Side-chain changes in a minibinder against a DUF1285 domain-containing protein

A lone glutamate stands among the largely hydrophobic side chains of the binding site on this target, a DUF1285 domain-containing protein. Facing it is a helical minibinder of 74 residues. All structures and outcomes here come from computational prediction rather than measurement, so real binding may differ.

Target sequence: MISLNELSKQLSEPSKPFDSWQPSHCGELPIVINDQGEWFYGGSKITRAPMVKLFASVLCKEDEYFYLKTPIEKIKITVVDAPFIIVDWFLEQTSEGEALCCIDNLARQWVVSQQQPLLVKSYKGAKVPYLILPFGCSARISRSVFYQWAEKAESDELGYFIRSSGEAFYLT

Starting binder sequence: DEELQRATRRETARVIRRLKERRGSVSRETQGGVSVVVQLAAARLALDPELSIEEIAEKLDRAADRIAEDFLRQ

Structure prediction before any mutation:
């Protein structure tokens, strides 16, 4: 039975060593990620999935801005809310208990853990959980996933919560 | 699309070879970084609807030269 850390490494693509890169060029492109996780260039939707996945693989947030970052350049882009959306989920058994795993709108997989927690934020006047990802990125939990989690959730005086590998994460 | 992918692989290999010639060896991490940078350059060119595949390949060839120089400066 694998550990939570082994599961996380198995599901995720290797992270980029963004902190070790000191690009000499800073620029900007008219790329926008809207609040549904869709990518646009100059107002036209980027529909080719491999291109979107490539851009997503180099996305990071530094200070207040999002960048496509490489060893030699850092390109500022616009993100309206969160760059990703959690659209599905599954459970996986680990040595530390049953882990909650998320699937984002680019079909990438993430483990809910203390290192990648759920945090509740305000979105359009409602409280919505976000999965916190490495390097300043995040993924908003879709409405359908939220309702599914709410059906299995436990509650206390602070609200509803779900568990991943024994740890509690609030939905509200 | 196949033609652009071939040009991208060719230019990536060319940048890596140039780095190896100047530095003796190139780590797997640096080779991966070169691949990402060249692919990003190709994708940015492909976003321009007025460029033909031939024009994209020509611009990518020149971009690869600059990419190699940028890596060598680091």
């Amino acid at each position: 039975m694998i550990s939570l850390n082994e599961l996380s490494k198995q599901l995720s693509e290797p992270s980029k060593p963004f902190d070790s890169w000191q690009p000499s060029h800073c620029g900007e492109l008219p790329i926008v990620i809207n609040d549904q996780g869709e990518w646009f260039y100059g107002g036209s939707k980027i529909t080719r999935a491999p291109m979107v996945k490539l851009f997503a693989s180099v996305l990071c947030k530094e200070d207040e801005y999002f960048y496509l970052k490489t060893p030699i350049e850092k390109i500022k882009i616009t993100v309206v809310d969160a760059p990703f959306i959690i659209v599905d989920w599954f459970l996986e058994q680990t040595s530390e208990g049953e882990a909650l795993c998320c699937i984002d709108n680019l079909a990438r997989q993430w483990v809910v853990s203390q290192q990648q927690p759920l945090l509740v934020k305000s979105y359009k006047g409602a409280k919505v959980p976000y999965l916190i990802l490495p390097f300043g990125c995040s993924a908003r939990i879709s409405r359908s996933v939220f309702y599914q989690w709410a059906e299995k959730a436990e509650s206390d005086e602070l609200g509803y919560f779900i568990r991943s590998s024994g740890e509690a994460f609030y939905l509200t | 699309d196949e033609e652009l992918q071939r040009a991208t692989r060719r230019e990536t290999a060319r940048v890596i070879r140039r780095l190896k010639e100047r530095r003796g060896s190139v780590s797997r991490e640096t080779q991966g970084g070169v691949s990402v940078v060249v692919q990003l350059a190709a994708a940015r060119l492909a976003l321009d609807p007025e460029l033909s595949i031939e024009e994209i390949a020509e611009k990518l060839d020149r971009a690869a030269d600059r990419i190699a120089e940028d890596f060598l400066r680091q």

The binder's second helix supplies most of the interface, reaching that glutamate, Glu73, and nonpolar target residues such as Met51, Leu54 and Phe55. Its third helix rests against the target loop bearing Pro71 and Ile72. Each variant is made from, and compared with, the best design so far, called the parent sequence.

1. Leu47Gln changes a leucine in the binder's second helix that lies against the target's Tyr41, Ile46 and Met51. The change is predicted to be very harmful. No reliable bound arrangement emerges, so there are no new contacts to describe. Probably a polar amide is a poor substitute for leucine on this oily patch, where it would shed water without finding good hydrogen-bond partners.

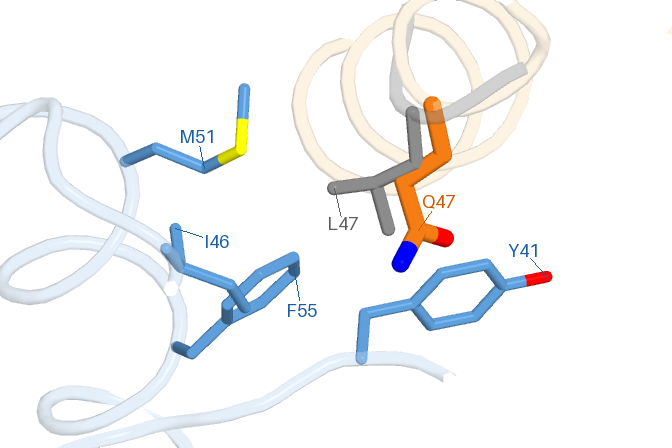
Leu47Gln laid onto the parent's pose near target Tyr41, Ile46, Met51 and Phe55, with the old side chain gray, the new one orange and target residues blue. In every panel, a dashed line is a polar contact in that particular model; the description keeps to bonds found in a majority of the models.

2. Asp1Glu lengthens the binder's first residue, which forms a salt bridge with target Arg48. This is predicted to be harmless but brings no real gain, and the parent sequence stays. Glu1 only grazes Arg48. Since the bridge disappears at no evident cost, this pairing at the end of the chain likely contributes little.

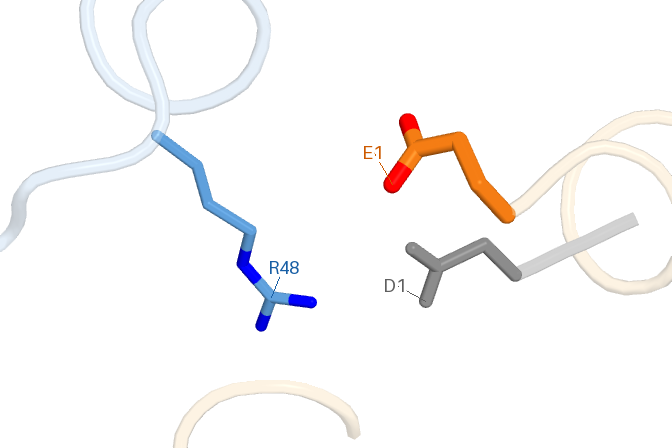
Asp1Glu beside target Arg48.

3. Arg44Lys exchanges one positive residue for another in the second helix, where the arginine touches target Leu29 and Ile75 and pairs with Glu73. The prediction is that this is very helpful, and the variant becomes the parent sequence. Lys44 keeps the same partners, salt bridge included. Elsewhere, binder Leu40 gains contact with target Thr70, and binder Leu47 with target Phe55. The slimmer lysine may let the helix settle more snugly while still satisfying the glutamate.

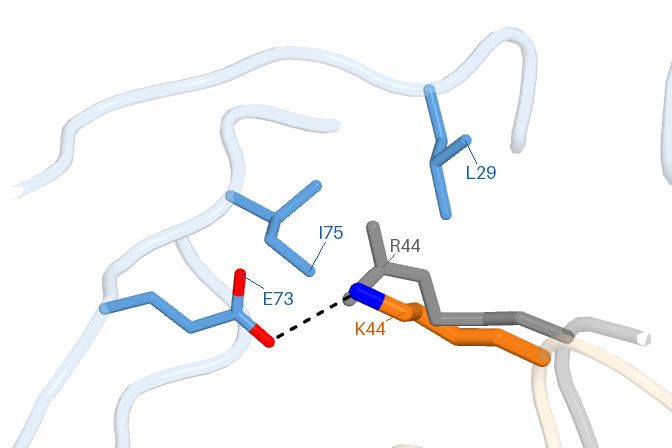
Arg44Lys with target Leu29, Glu73 and Ile75.

4. Ala43Ile enlarges a second-helix residue that rests on target Phe55. It is predicted to be very harmful. Ile43 reaches target Met51 and Leu54 as well as Phe55, but binder Leu47 loses its own contact with Phe55. The branched side chain may act as a wedge, so that touching more of the target at one position spoils the fit a helical turn away.

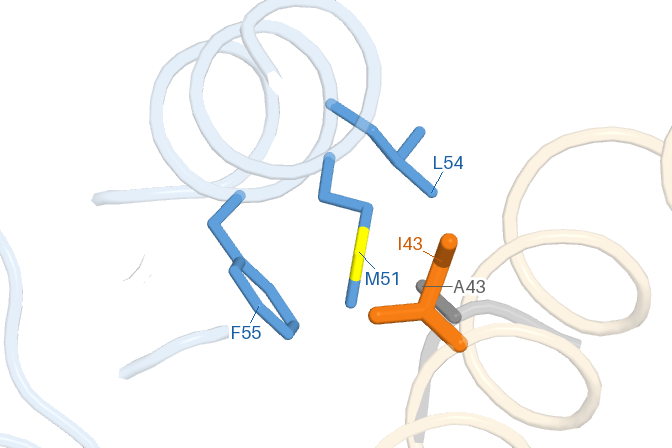
Ala43Ile facing target Met51, Leu54 and Phe55.

5. Leu47Gln is now made in the parent sequence carrying Lys44, where the leucine contacts target Tyr41, Ile46, Met51 and Phe55. A strongly harmful effect is predicted. The binder cannot be placed with confidence, which suggests that the benefit of Lys44 does not make up for a polar group in this hydrophobic patch.

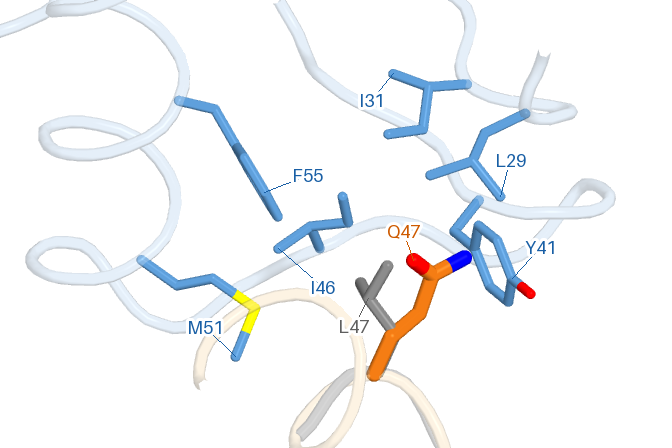
Leu47Gln laid onto the parent's pose among target Leu29, Ile31, Tyr41, Ile46, Met51 and Phe55.

6. Val37Met alters a second-helix valine that sits against target Thr70, Pro71 and Ile72. Methionine here is predicted to be highly harmful. The geometry of the complex becomes uncertain. A plausible reading is that the helix passes too close to this target loop to accommodate a longer side chain.

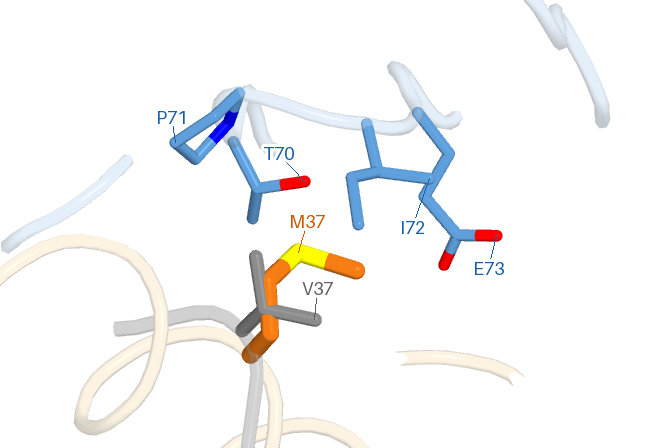
Val37Met alongside target Thr70, Pro71, Ile72 and Glu73.

7. Lys44Leu replaces the binder lysine that lies along target Leu29 and Ile75 and bridges to Glu73. The change is predicted to be severely harmful, and no dependable placement is found. Leucine offers a hydrophobic surface but no charge. Arginine and lysine both supply a carbon stem and a positive tip, so pairing with Glu73 appears to be an important part of this position's job.

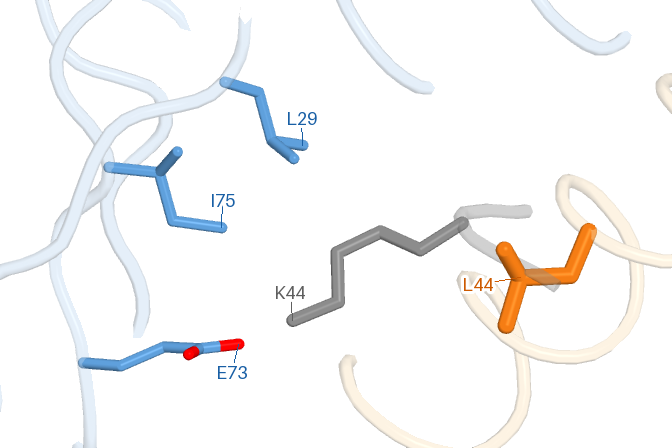
Lys44Leu laid onto the parent's pose by target Leu29, Glu73 and Ile75.

8. Gln39Phe puts an aromatic ring in the second helix, in place of a glutamine touching target Leu54. In the prediction it is very harmful. Phe39 still meets Leu54 and finds no new partner, while binder Ile67 loses contact with target Ile72. The rigid ring may shift how the binder sits, although the contacts alone do not explain so large a penalty.

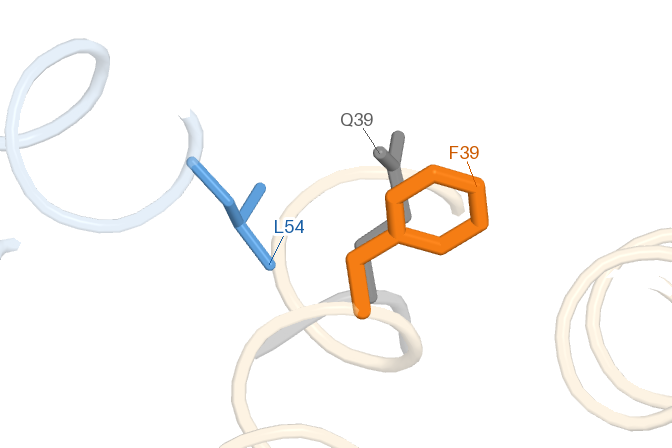
Gln39Phe next to target Leu54.

9. Leu47Met substitutes another hydrophobic residue for the binder leucine nestled among target Tyr41, Ile46, Met51 and Phe55. This is predicted to be strongly harmful. Met47 keeps those partners except Ile46. Binder Ala43 gains target Met51, but binder Val36 and Leu40 part from target Lys16 and Thr70, respectively. Hydrophobicity alone seems insufficient, and the patch probably suits leucine's branched shape better than a flexible, unbranched chain.

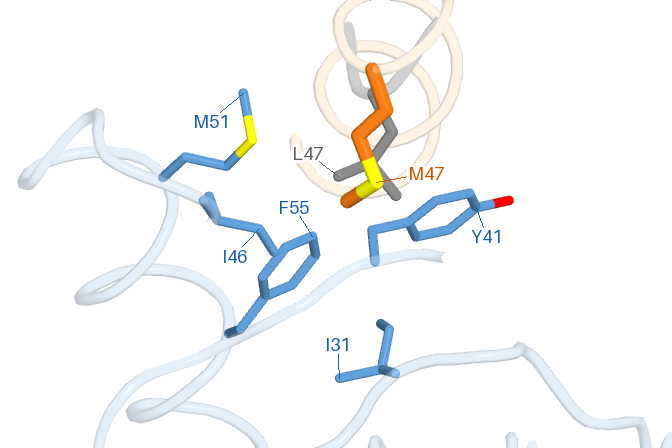
Leu47Met among target Ile31, Tyr41, Ile46, Met51 and Phe55.

10. Gly33Ile adds a side chain to the second helix where glycine just brushes target Pro71. The predicted effect is harmful. Ile33 makes contact with target Trp21 and Pro71, and binder Ala43 picks up target Met51. However, binder Val36 loses target Lys16 and Thr70, and binder Val37 loses Pro71. The added bulk likely props the next turn of helix away from the target.

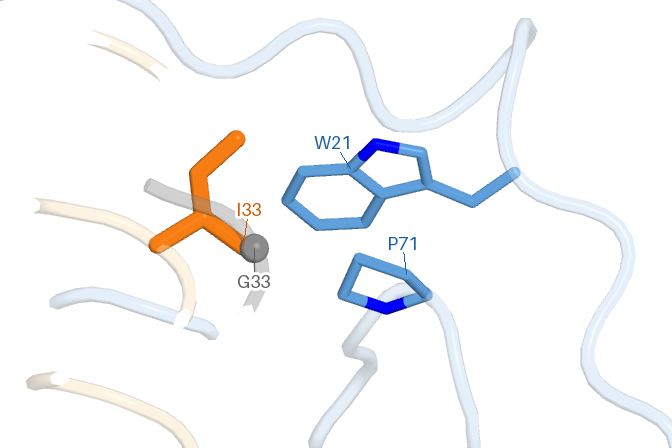
Gly33Ile near target Trp21 and Pro71.

11. Gly33Phe places a ring at the same binder position, where the parent's glycine has only glancing contact with target Pro71. It is predicted to be very harmful, leaving no trustworthy model of the complex. The order of glycine, then isoleucine, then phenylalanine is consistent with a narrow space in which the penalty grows with size.

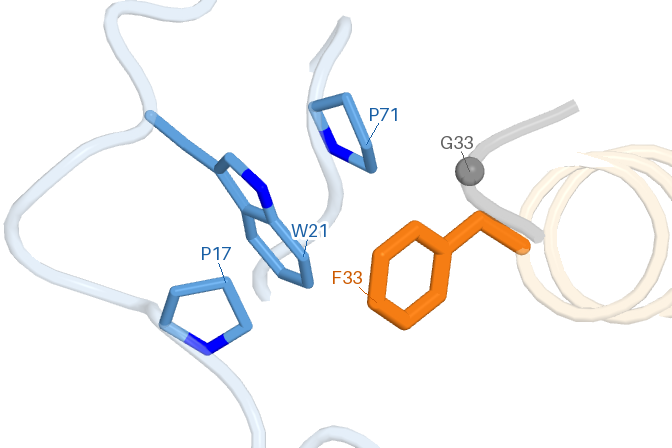
Gly33Phe with target Pro17, Trp21 and Pro71.

12. Gln74Phe changes the binder's last residue, which hydrogen-bonds to the backbone of target Pro71. This change is predicted to be harmful. Phe74 leans on target Ile72, but the hydrogen bond is gone and binder Ile67 no longer touches Ile72. The ring seems to give up a polar interaction for packing that the third helix already provides.

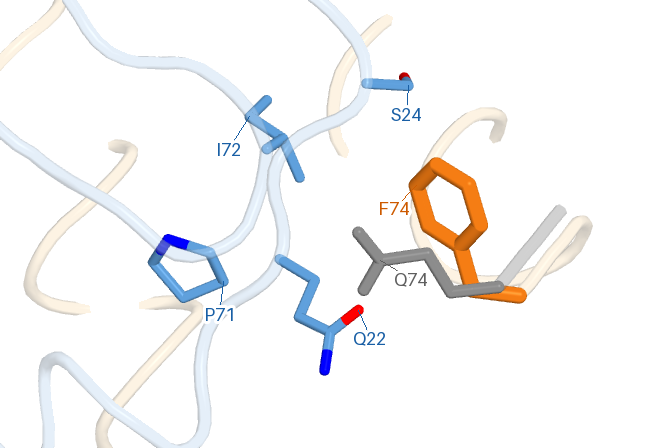
Gln74Phe near target Gln22, Ser24, Pro71 and Ile72.

13. Leu40Val shortens a second-helix residue in contact with target Phe55 and Thr70. Valine is predicted to be helpful, and it joins Lys44 in the parent sequence. Val40 keeps Thr70 and touches target Val58 instead of Phe55, while binder Val37 loses Thr70. A compact side chain may fit the middle of the interface more easily, though the contacts give no clear explanation.

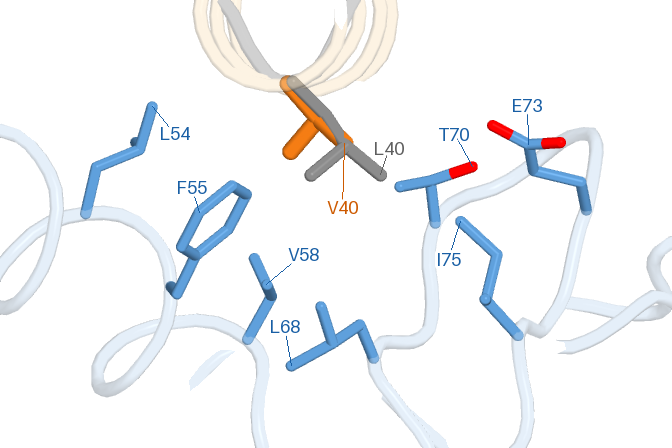
Leu40Val with nearby target residues including Leu54, Phe55, Val58 and Thr70.

14. Leu47Gly removes the binder side chain that meets target Tyr41, Ile46, Met51 and Phe55. The removal is predicted to be very harmful. The binder's position on the target is left unresolved. Glycine presumably leaves the hydrophobic patch uncovered, and its flexibility may also loosen the helix.

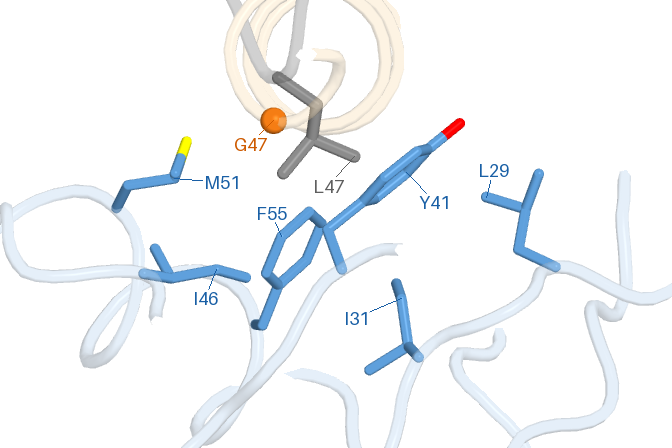
Leu47Gly amid target Leu29, Ile31, Tyr41, Ile46, Met51 and Phe55.

15. Val37Ser introduces a small polar residue where the binder's valine now touches target Pro71 and Ile72. The change is predicted to be helpful and is carried forward. Ser37 retains only Ile72. Binder Val40 gains target Leu54, and binder Val36 loses target Lys16 and Thr70. No hydrogen bond from serine to the target appears, so smaller size is the likelier reason, in keeping with methionine's poor result here.

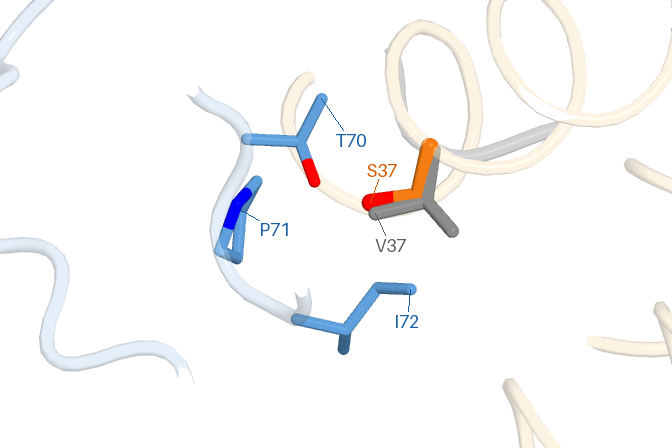
Val37Ser beside target Thr70, Pro71 and Ile72.

The best design overall combines Arg44Lys, Leu40Val and Val37Ser. It is predicted to be far better than the start, and its interface is modelled with confidence.

Final binder sequence: DEELQRATRRETARVIRRLKERRGSVSRETQGGVSVSVQVAAAKLALDPELSIEEIAEKLDRAADRIAEDFLRQ

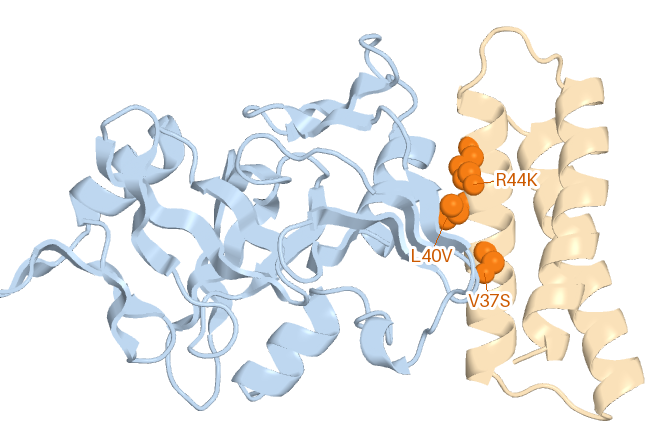
The whole final complex, with the target pale blue, the binder pale orange and the side chains that differ from the start as orange spheres.

Against this target, the predictions favor an interface carried by binder positions 47 and 44. Position 47 wants leucine against target Tyr41, Ile46, Met51 and Phe55, with glutamine, methionine and glycine all faring much worse. Position 44 wants a positive charge for target Glu73 on a stem that can lie along Leu29 and Ile75, and lysine is much preferred to arginine.

Along the rest of that helical face, the predictions favor small residues: glycine at 33, serine at 37, valine at 40 and alanine at 43. Glutamine is preferred to phenylalanine at 39 and at 74, where it hydrogen-bonds to the target loop that binder Ile67, Asp70 and Phe71 also touch. The changes to avoid are replacing Leu47, removing the charge at 44 and adding bulk where the second helix approaches the target, even when the larger side chain makes new contacts of its own.